Mutations in an antibody Fv modelled against Buttiauxella Gam

The target was Gam from Buttiauxella, possibly a single domain of it: MNAYRAYDREEYRREDAEALKVLDEEEEAELADQFDNELPLSKLEAMLSSALSADKKAVSQAFMNDVDFQEKAAEFLRYAAETIATNQAKINRSLQ

The starting Fv, numbered sequentially along each of its heavy and light chains, was: VH: QVQLVQSGAEVKKPGSSVKVSCKASGGSFGTAFISWVRQAPGQGLEWMGRILPIIGLTNYAQKFQGRVTITADKSTSTAYMELSSLRSEDTAVYYCARGPSYSHGGGIRSVMAVWGQGTAVTVSS VL: DIQMTQSPSSLSASVGDRVTITCRASQSIGDRLSWYQQKPGKAPKLLIYAASKLASGVPSRFSGSGSGTDFTLTITSLQPEDFATYYCQQDYSLPFTFGQGTKVEIK

Here is the predicted structure of the unmutated complex.
């Protein structure tokens, strides 16, 4: 059964529409790419397995098979990259 | 605006490999899914697989498992699809496509919003 | 694998006609269905996502409806530029799969 999006479906629809609108005309992703380091999938799985005390197979199945998990992971990584890139730019400016 | 530009047409012999490139410009590359879809002459669309470049997460359709390798180079914003052990039935136009780089709540990241122009691959003896 | 079946495989219509294309999934896919338009020699173009949401820049004469297993793409007043092949696609579970396509031809 697909996970309940629960709660505020109208809020999610509005936010998704804004995301697609930004995709069609987006300009801001370049800063996030400055801090895109390749993160081997196997390292991420091991970290999650250790942190959650979970069998590595359960973690691997989420990455390999769960579309919703994959999309949420992608969104988290985008947010992380953007936030960290912003912080890095502030640090670089203060060092000049 | 996001654009995807693919490498040029290829003619290959059976048993060889082909590697098609897909260079992205505009928008985030690392956190968007890049998908590969092919279309044989006169036929419909067939999903092959995808990659999330920032972590190298790949998914392949089982039909291509073992023959397809999808990779990405974030430094050049370029994704690659390599298909090995080519057969005449692999003759097709190969497309890359990019999903949204943003979605709150999930559910749209797997949508193929932007497409490359296609790369014709002909496998003939 | 989830099979996607489109009906009809082709149709002929005149400018101004209302056109309806259906897509049925072999199991429930919620609302995780997209519609693509493809003209000869061109890449596909996204029209509809999440079953009913219009992609940016797509004319309002296009609409999508349905959930679960049965989905419909409607063009309310067919224009000359709408003669193309239309594909549905599910992204509910891997591998993602396309319908076989519906060719809309000029009468």

All structures were computed, and effects on binding were inferred from those models rather than measured.

Round 1 tested heavy p.Ser101Val in CDR-H3, where the serine's backbone hydrogen-bonded to target Arg78. The bottom line was poorer predicted binding. The variant could not be placed reliably, and the starting design was kept. Valine has the same backbone groups, so its branched side chain may have disturbed the loop that presented them.

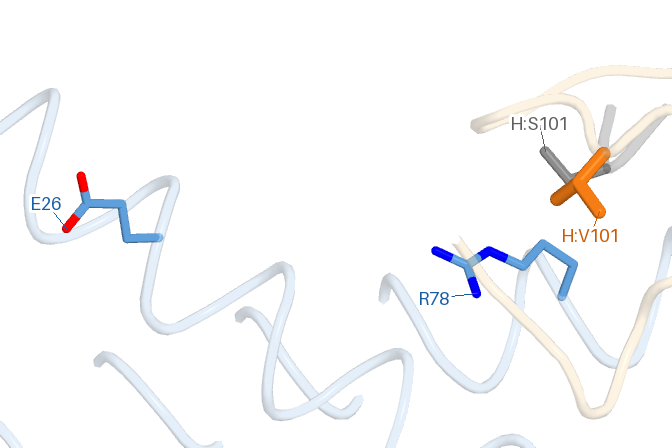
Heavy p.Ser101Val with target Glu26 and Arg78, showing the old side chain in gray, the new one in orange and target residues in blue. Throughout, dashed lines are the polar contacts of just the one model drawn; the text counts only contacts that most of the models share.

Round 2 combined heavy p.Phe29Met + heavy p.Asn59Gln + light p.Tyr92Phe. The asparagine, in CDR-H2, hydrogen-bonded to the backbone of target Met64, while the phenylalanine and tyrosine grazed target Asp33 and Val67, respectively. With these mutations, modelled binding suffered. The pose was uncertain and the set was dropped. Glutamine's extra length may have misplaced the amide, although no mutation was tested separately.

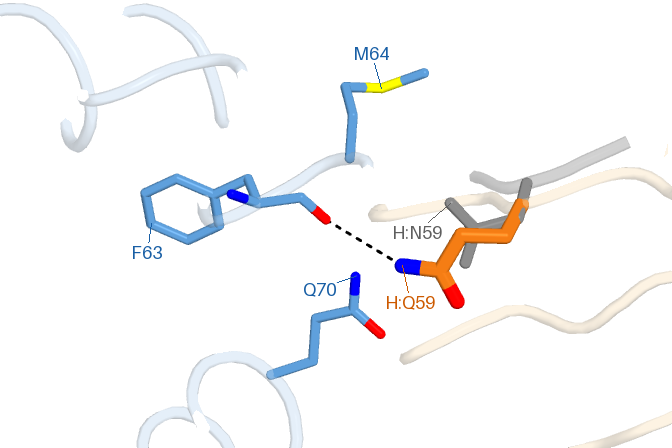
Heavy p.Asn59Gln with target Phe63, Met64 and Gln70.

Round 3 introduced heavy p.Thr31Asn + heavy p.Leu52Arg + heavy p.Gly105Arg. The threonine lay against target Leu77 and Arg78, the leucine covered target Ala74, and the glycine brushed target Arg5 and Lys72. The set was rated strongly affinity-reducing in prediction. No dependable complex emerged. Possible causes included putting polar groups against nonpolar surface and bringing an arginine near basic target residues.

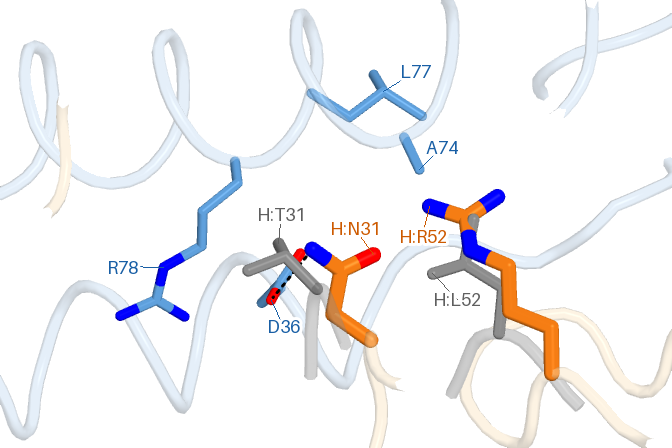
Heavy p.Thr31Asn + heavy p.Leu52Arg with target Asp36, Ala74, Leu77 and Arg78.

Round 4 tested heavy p.Gly27Tyr + heavy p.Ser28Val + light p.Phe96Val. In CDR-H1, the glycine skirted target Asp33 and the serine hydrogen-bonded to it, while the CDR-L3 phenylalanine rested on target Val67. The net result was much poorer predicted binding. The binding mode was unresolved, but losing a hydroxyl and shrinking a hydrophobic contact could both have contributed.

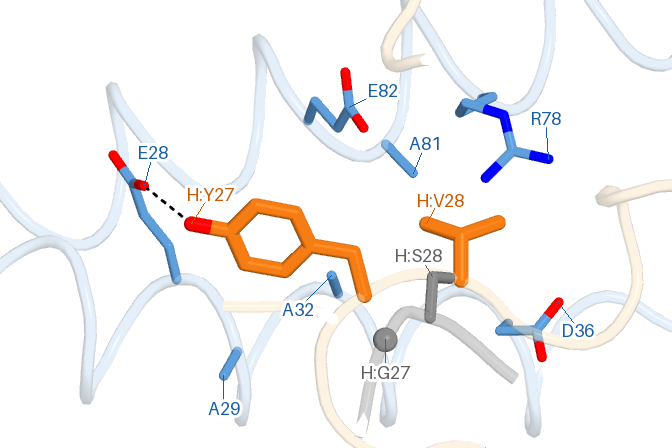
Heavy p.Gly27Tyr + heavy p.Ser28Val with target residues including Ala32, Asp36 and Arg78.

Round 5 made heavy p.Gly107Trp + heavy p.Arg109His + light p.Arg32Tyr. The glycine's backbone hydrogen-bonded to target Glu71. Heavy Arg109 lay along target Glu71, Ala74 and Glu75, forming a salt bridge with the last, and light Arg32 paired with target Asp68 and Glu71. Here, computed binding suffered badly. No trustworthy pose was obtained. Removing positive charge opposite this acidic patch was a plausible cause, as was crowding by tryptophan.

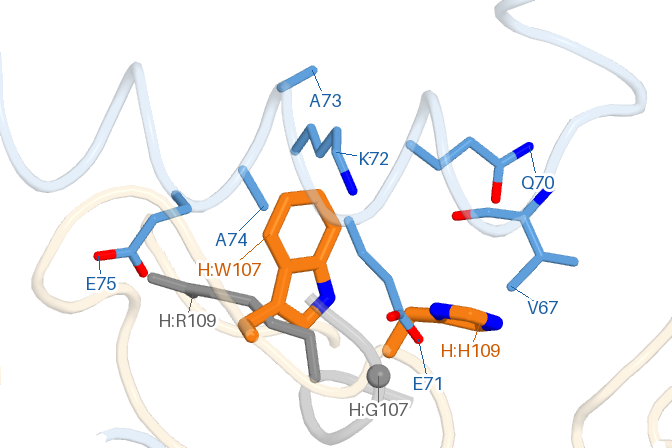
Heavy p.Gly107Trp + heavy p.Arg109His, overlaid on the earlier pose, with target Glu71, Ala74 and Glu75.

Round 6 examined heavy p.Gly106Asn + heavy p.Ile108Val + light p.Phe96Met. Both heavy residues had marginal contact with target Glu71, and the phenylalanine sat against target Val67. The combination was classed as roughly affinity-neutral in the models and was not adopted. In a shifted pose, heavy Val108 met target Ala74 and Glu75, light Met96 retained target Val67, and heavy Asn106 made no consistent contact. Heavy Asn59 gained a hydrogen bond to target Gln70, and light Leu94 reached target Asn65. These gains were apparently offset as heavy Ser101 lost its bond to target Arg78 and heavy Arg109 drew away from target Glu71 and Ala74.

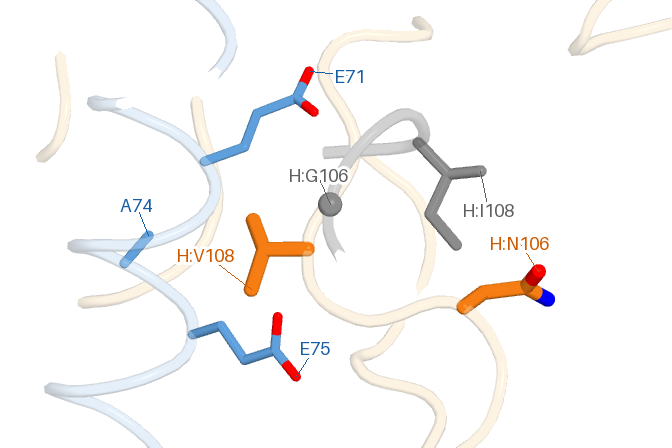
Heavy p.Gly106Asn + heavy p.Ile108Val with target Glu71, Ala74 and Glu75.

Round 7 combined heavy p.Thr31Ile + heavy p.Tyr102Arg + heavy p.Arg109Gln. The threonine contacted target Leu77 and Arg78, the tyrosine grazed target Glu75, and the arginine formed a salt bridge with that glutamate. The upshot was weaker predicted binding. The placement was unreliable, so loss of the salt bridge remained only one candidate explanation.

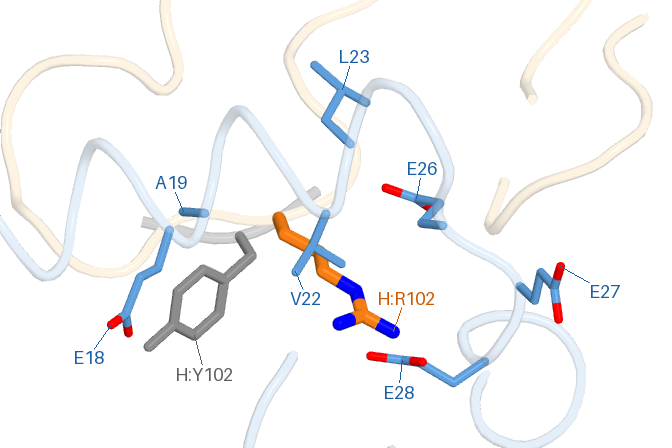
Heavy p.Tyr102Arg, overlaid on the earlier pose, with target residues including Glu18, Val22 and Glu26.

Round 8 tested heavy p.Ser110Gly alone. This CDR-H3 serine hydrogen-bonded to target Glu71 through both its backbone and its side chain. On this change, modelled binding suffered severely. The complex could not be modelled with confidence. Glycine lacks the hydroxyl and makes a backbone more flexible, so it probably undermined both interactions with the carboxylate.

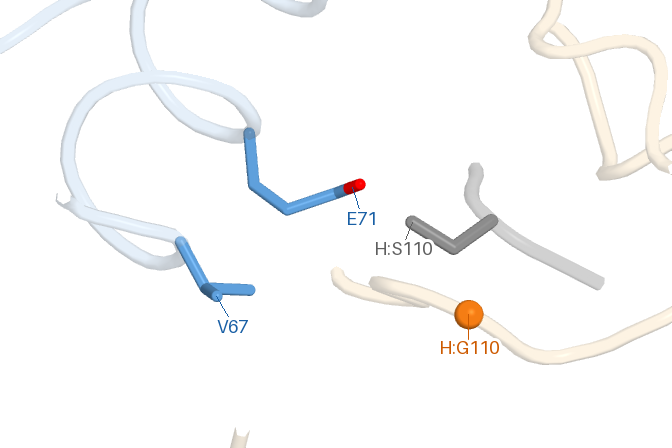
Heavy p.Ser110Gly with target Val67 and Glu71.

Round 9 introduced heavy p.Ile54Lys + heavy p.Thr58Ile + heavy p.Gly106Val. The CDR-H2 isoleucine lay against target Asp36 and Leu77 and shared a backbone hydrogen bond with target Leu39. The threonine and glycine brushed target Met64 and Glu71, respectively. The set was predicted to be affinity-reducing. Its pose was uncertain, though lysine may have been a poor partner for target Leu77 and the nearby Arg78.

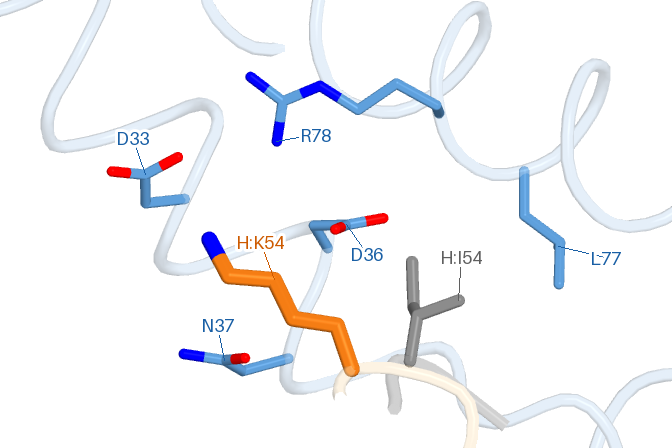
Heavy p.Ile54Lys with target Asp36, Leu77 and Arg78.

Round 10 made heavy p.Phe33Glu + heavy p.Ser103Tyr + heavy p.Ile108Phe. The phenylalanine spanned target Gln70, Glu71 and Ala74, the serine's backbone bonded to target Glu75, and the isoleucine lightly touched target Glu71. The bottom line was far poorer computed binding. No clear pose resulted. A carboxylate beside target Glu71 would be expected to repel it, and the added rings may have crowded CDR-H3.

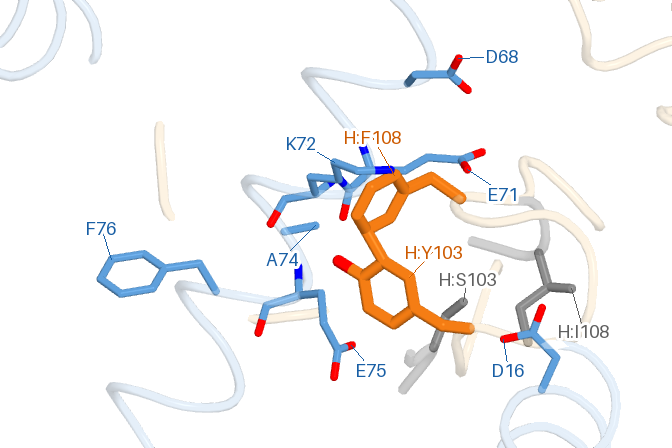
Heavy p.Ser103Tyr + heavy p.Ile108Phe, overlaid on the earlier pose, with target residues including Glu71, Ala74 and Glu75.

Round 11 tested heavy p.Asn59Tyr + heavy p.Ser110Lys + light p.Tyr49Phe. The asparagine and serine hydrogen-bonded to target Met64 and Glu71, respectively, whereas the framework tyrosine made no regular contact. With this set, predicted binding suffered greatly. The variant could not be positioned reliably. Together with round 8, this suggested that heavy position 110 needed a short hydrogen-bond donor more than a complementary charge, although the other mutations may have contributed.

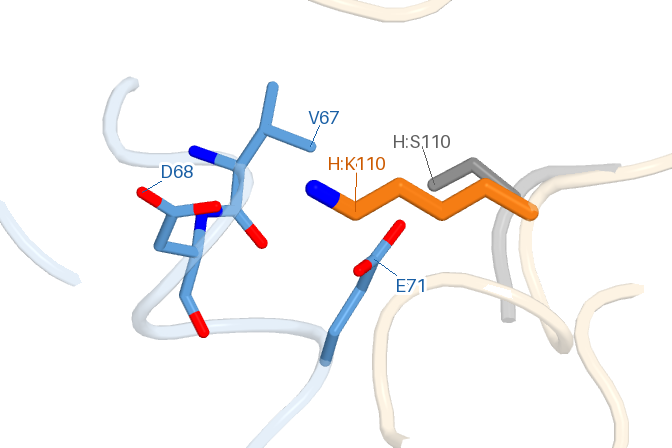
Heavy p.Ser110Lys, overlaid on the earlier pose, with target Val67, Asp68 and Glu71.

Round 12 examined heavy p.Arg50Pro, replacing a CDR-H2 arginine that hydrogen-bonded to target Gln70. The mutation was rated strongly affinity-reducing in prediction. No credible pose was found, and the starting design remained the best design so far. Proline cannot donate that bond and may also have distorted the strand leading into the loop.

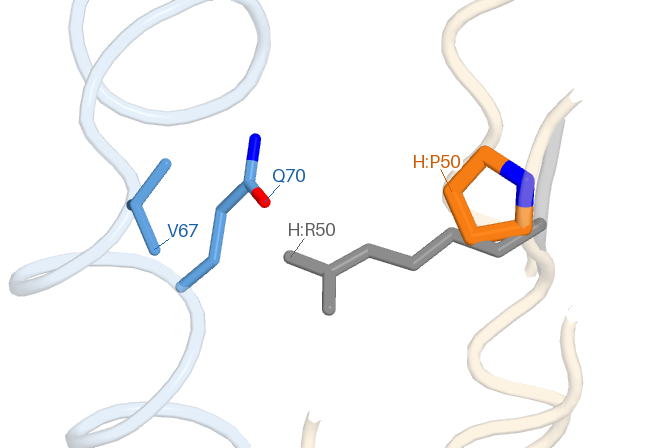
Heavy p.Arg50Pro, overlaid on the earlier pose, with target Val67 and Gln70.

Round 13 combined heavy p.His104Arg + heavy p.Ile108Val + light p.Tyr92Ser. The histidine rested on target Tyr12, while the isoleucine and tyrosine skimmed target Glu71 and Val67, respectively. The net result was improved predicted binding, making this the best design so far. The pose shifted, with heavy Val108 settling against target Ala74 and Glu75 and heavy Asn59 gaining a hydrogen bond to target Gln70. Heavy Arg104 only grazed target Thr83, as light Ser92 did target Val67. Heavy Ser28 and Ser101 lost their bonds to target Asp33 and Arg78, and heavy Arg109 loosened from target Glu71. The smaller valine may have fitted the helix better, but it also appeared in the neutral round 6, so it could not be credited alone.

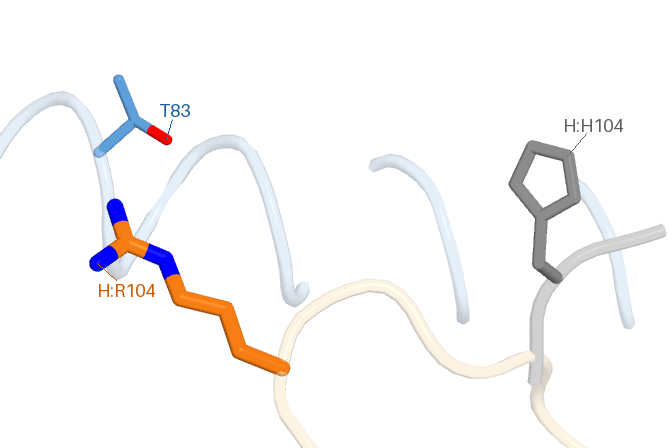
Heavy p.His104Arg with target Thr83.

Round 14 made heavy p.Arg109Ile in this new background, where the arginine only brushed target Glu71. On this mutation, modelled binding suffered, and the arginine was retained. The isoleucine did lie against target Glu71, and heavy Ile55 reached target Leu77, but heavy Phe33 lost its contacts with target Gln70, Glu71 and Ala74. The local gain seemed to have cost a broader aromatic contact, as well as a positive charge near acidic residues.

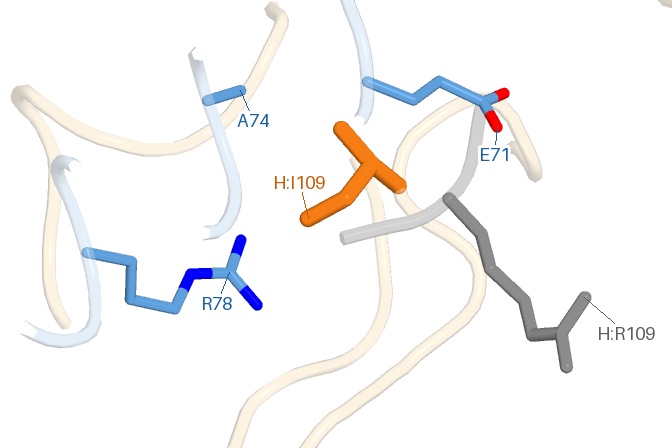
Heavy p.Arg109Ile with target Glu71, Ala74 and Arg78.

Round 15 tested light p.Leu94Phe in CDR-L3, where the leucine sat against target Val67. The mutation was predicted to be affinity-enhancing and joined the best design so far. The phenylalanine kept that contact and extended to target Gln70. Its larger, flat side chain probably covered more of the helix surface.

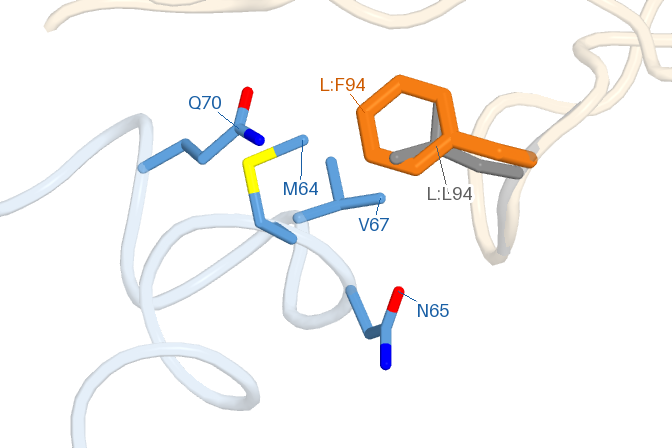
Light p.Leu94Phe with target Met64, Asn65, Val67 and Gln70.

Round 16 introduced heavy p.Pro100Met + heavy p.Tyr102Asp + light p.Ala55Gln. The tyrosine by then lay against target Arg78, while the proline and alanine had no persistent target contact. The bottom line was improved computed binding, and all three were carried forward. Heavy Asp102 hydrogen-bonded through its backbone to target Arg78, heavy Met100 and light Gln55 stayed clear of the target, and heavy Arg104 lost a contact with target Glu82. A negative charge near target Arg78 may have helped, as may a loop freed of proline, but these effects were not separated.

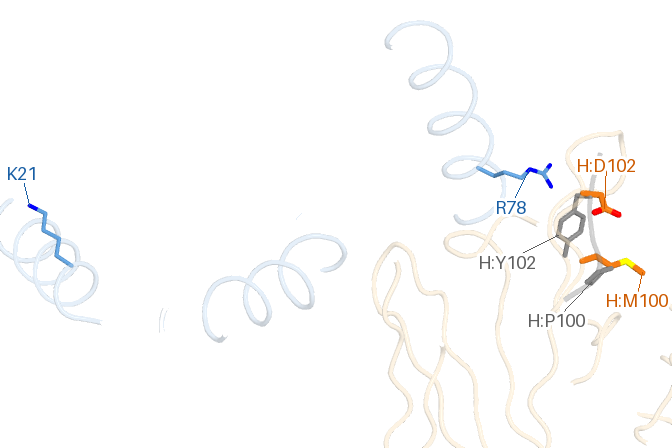
Heavy p.Pro100Met + heavy p.Tyr102Asp with target Lys21 and Arg78.

Round 17 examined heavy p.Ile54Gly, at a residue that now rested on target Leu77. With this change, predicted binding suffered, so the isoleucine stayed. The glycine only skimmed target Asp36 and Leu39. Consistent with round 9, the position appeared to need a hydrophobic side chain able to reach target Leu77.

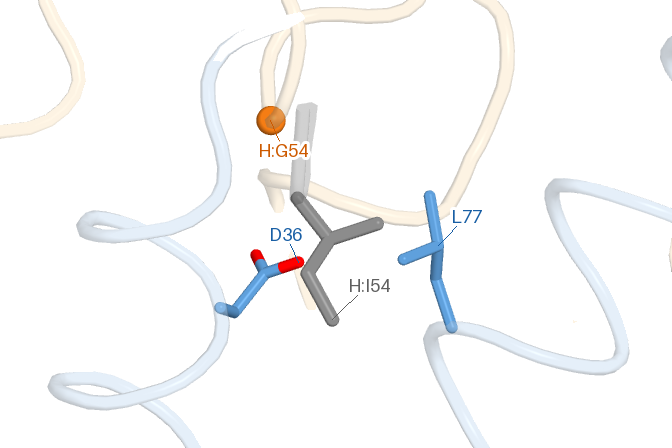
Heavy p.Ile54Gly with target Asp36 and Leu77.

Round 18 combined heavy p.Arg50Thr + heavy p.Leu52Pro + heavy p.Leu57Ile in CDR-H2. The arginine bonded to target Gln70, heavy Leu52 covered target Ala74, and heavy Leu57 contacted target Leu41, Phe63, Met64 and Gln70. The set was rated strongly affinity-reducing in the models and was discarded. Heavy Thr50 made no consistent contact, heavy Pro52 merely grazed target Gln70, and heavy Ile57 kept the hydrophobic partners but lost that glutamine. Heavy Thr31 and Phe33 also lost target Leu77 and Ala74, respectively. New contacts from heavy Ile54, Ile55 and Arg104 to target Ala74, Gln70 and Glu82, in that order, apparently did not compensate.

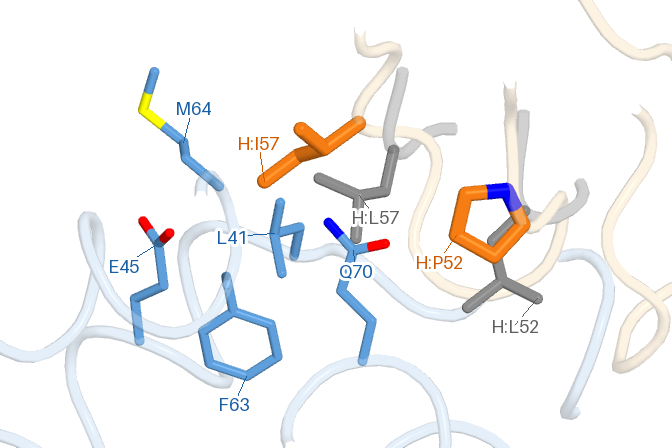
Heavy p.Leu52Pro + heavy p.Leu57Ile with target Leu41, Phe63, Met64 and Gln70.

The best design overall came from round 16, with far better predicted binding than the start and a moderately confident interface. It carried heavy p.Pro100Met + p.Tyr102Asp + p.His104Arg + p.Ile108Val and light p.Ala55Gln + p.Tyr92Ser + p.Leu94Phe.

Its sequence was: VH: QVQLVQSGAEVKKPGSSVKVSCKASGGSFGTAFISWVRQAPGQGLEWMGRILPIIGLTNYAQKFQGRVTITADKSTSTAYMELSSLRSEDTAVYYCARGMSDSRGGGVRSVMAVWGQGTAVTVSS VL: DIQMTQSPSSLSASVGDRVTITCRASQSIGDRLSWYQQKPGKAPKLLIYAASKLQSGVPSRFSGSGSGTDFTLTITSLQPEDFATYYCQQDSSFPFTFGQGTKVEIK

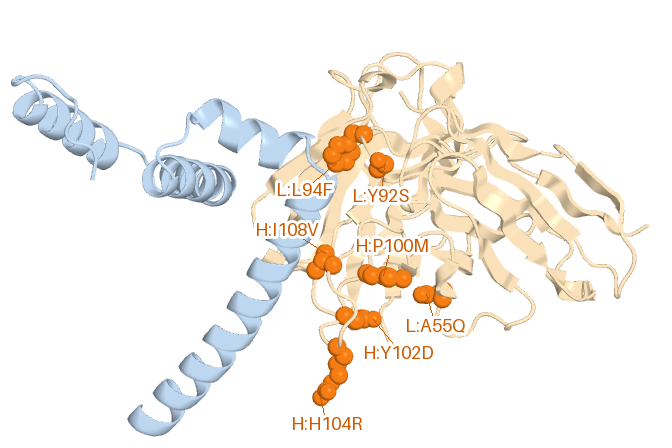
The final complex, with the target in pale blue, the binder in pale orange and side chains that differ from the start as orange spheres.

The predictions favored nonpolar coverage of a largely helical site. Heavy Ile55 and Leu57 covered the patch around target Leu41 and Phe63, heavy Ile54 and Thr31 met target Leu77, and heavy Phe33, Leu52 and the compact Val108 gathered around target Ala74. Against target Val67, phenylalanine was preferred to leucine at light position 94, beside light Phe96.

The models also favored well-placed polar partners: the small hydroxyl of heavy Ser110 for target Glu71, the positive charge of light Arg32 for target Asp68 and Glu71, heavy Arg50 and Asn59 for target Gln70, and the backbone of heavy Ser101 and Asp102 for target Arg78. Single mutations argued against valine at heavy 101, proline at heavy 50, isoleucine at heavy 109, and glycine at heavy 54 or 110. Combined mutations suggested, less firmly, avoiding charges at the hydrophobic contacts and bulky rings in the part of CDR-H3 facing target Glu71 and Glu75.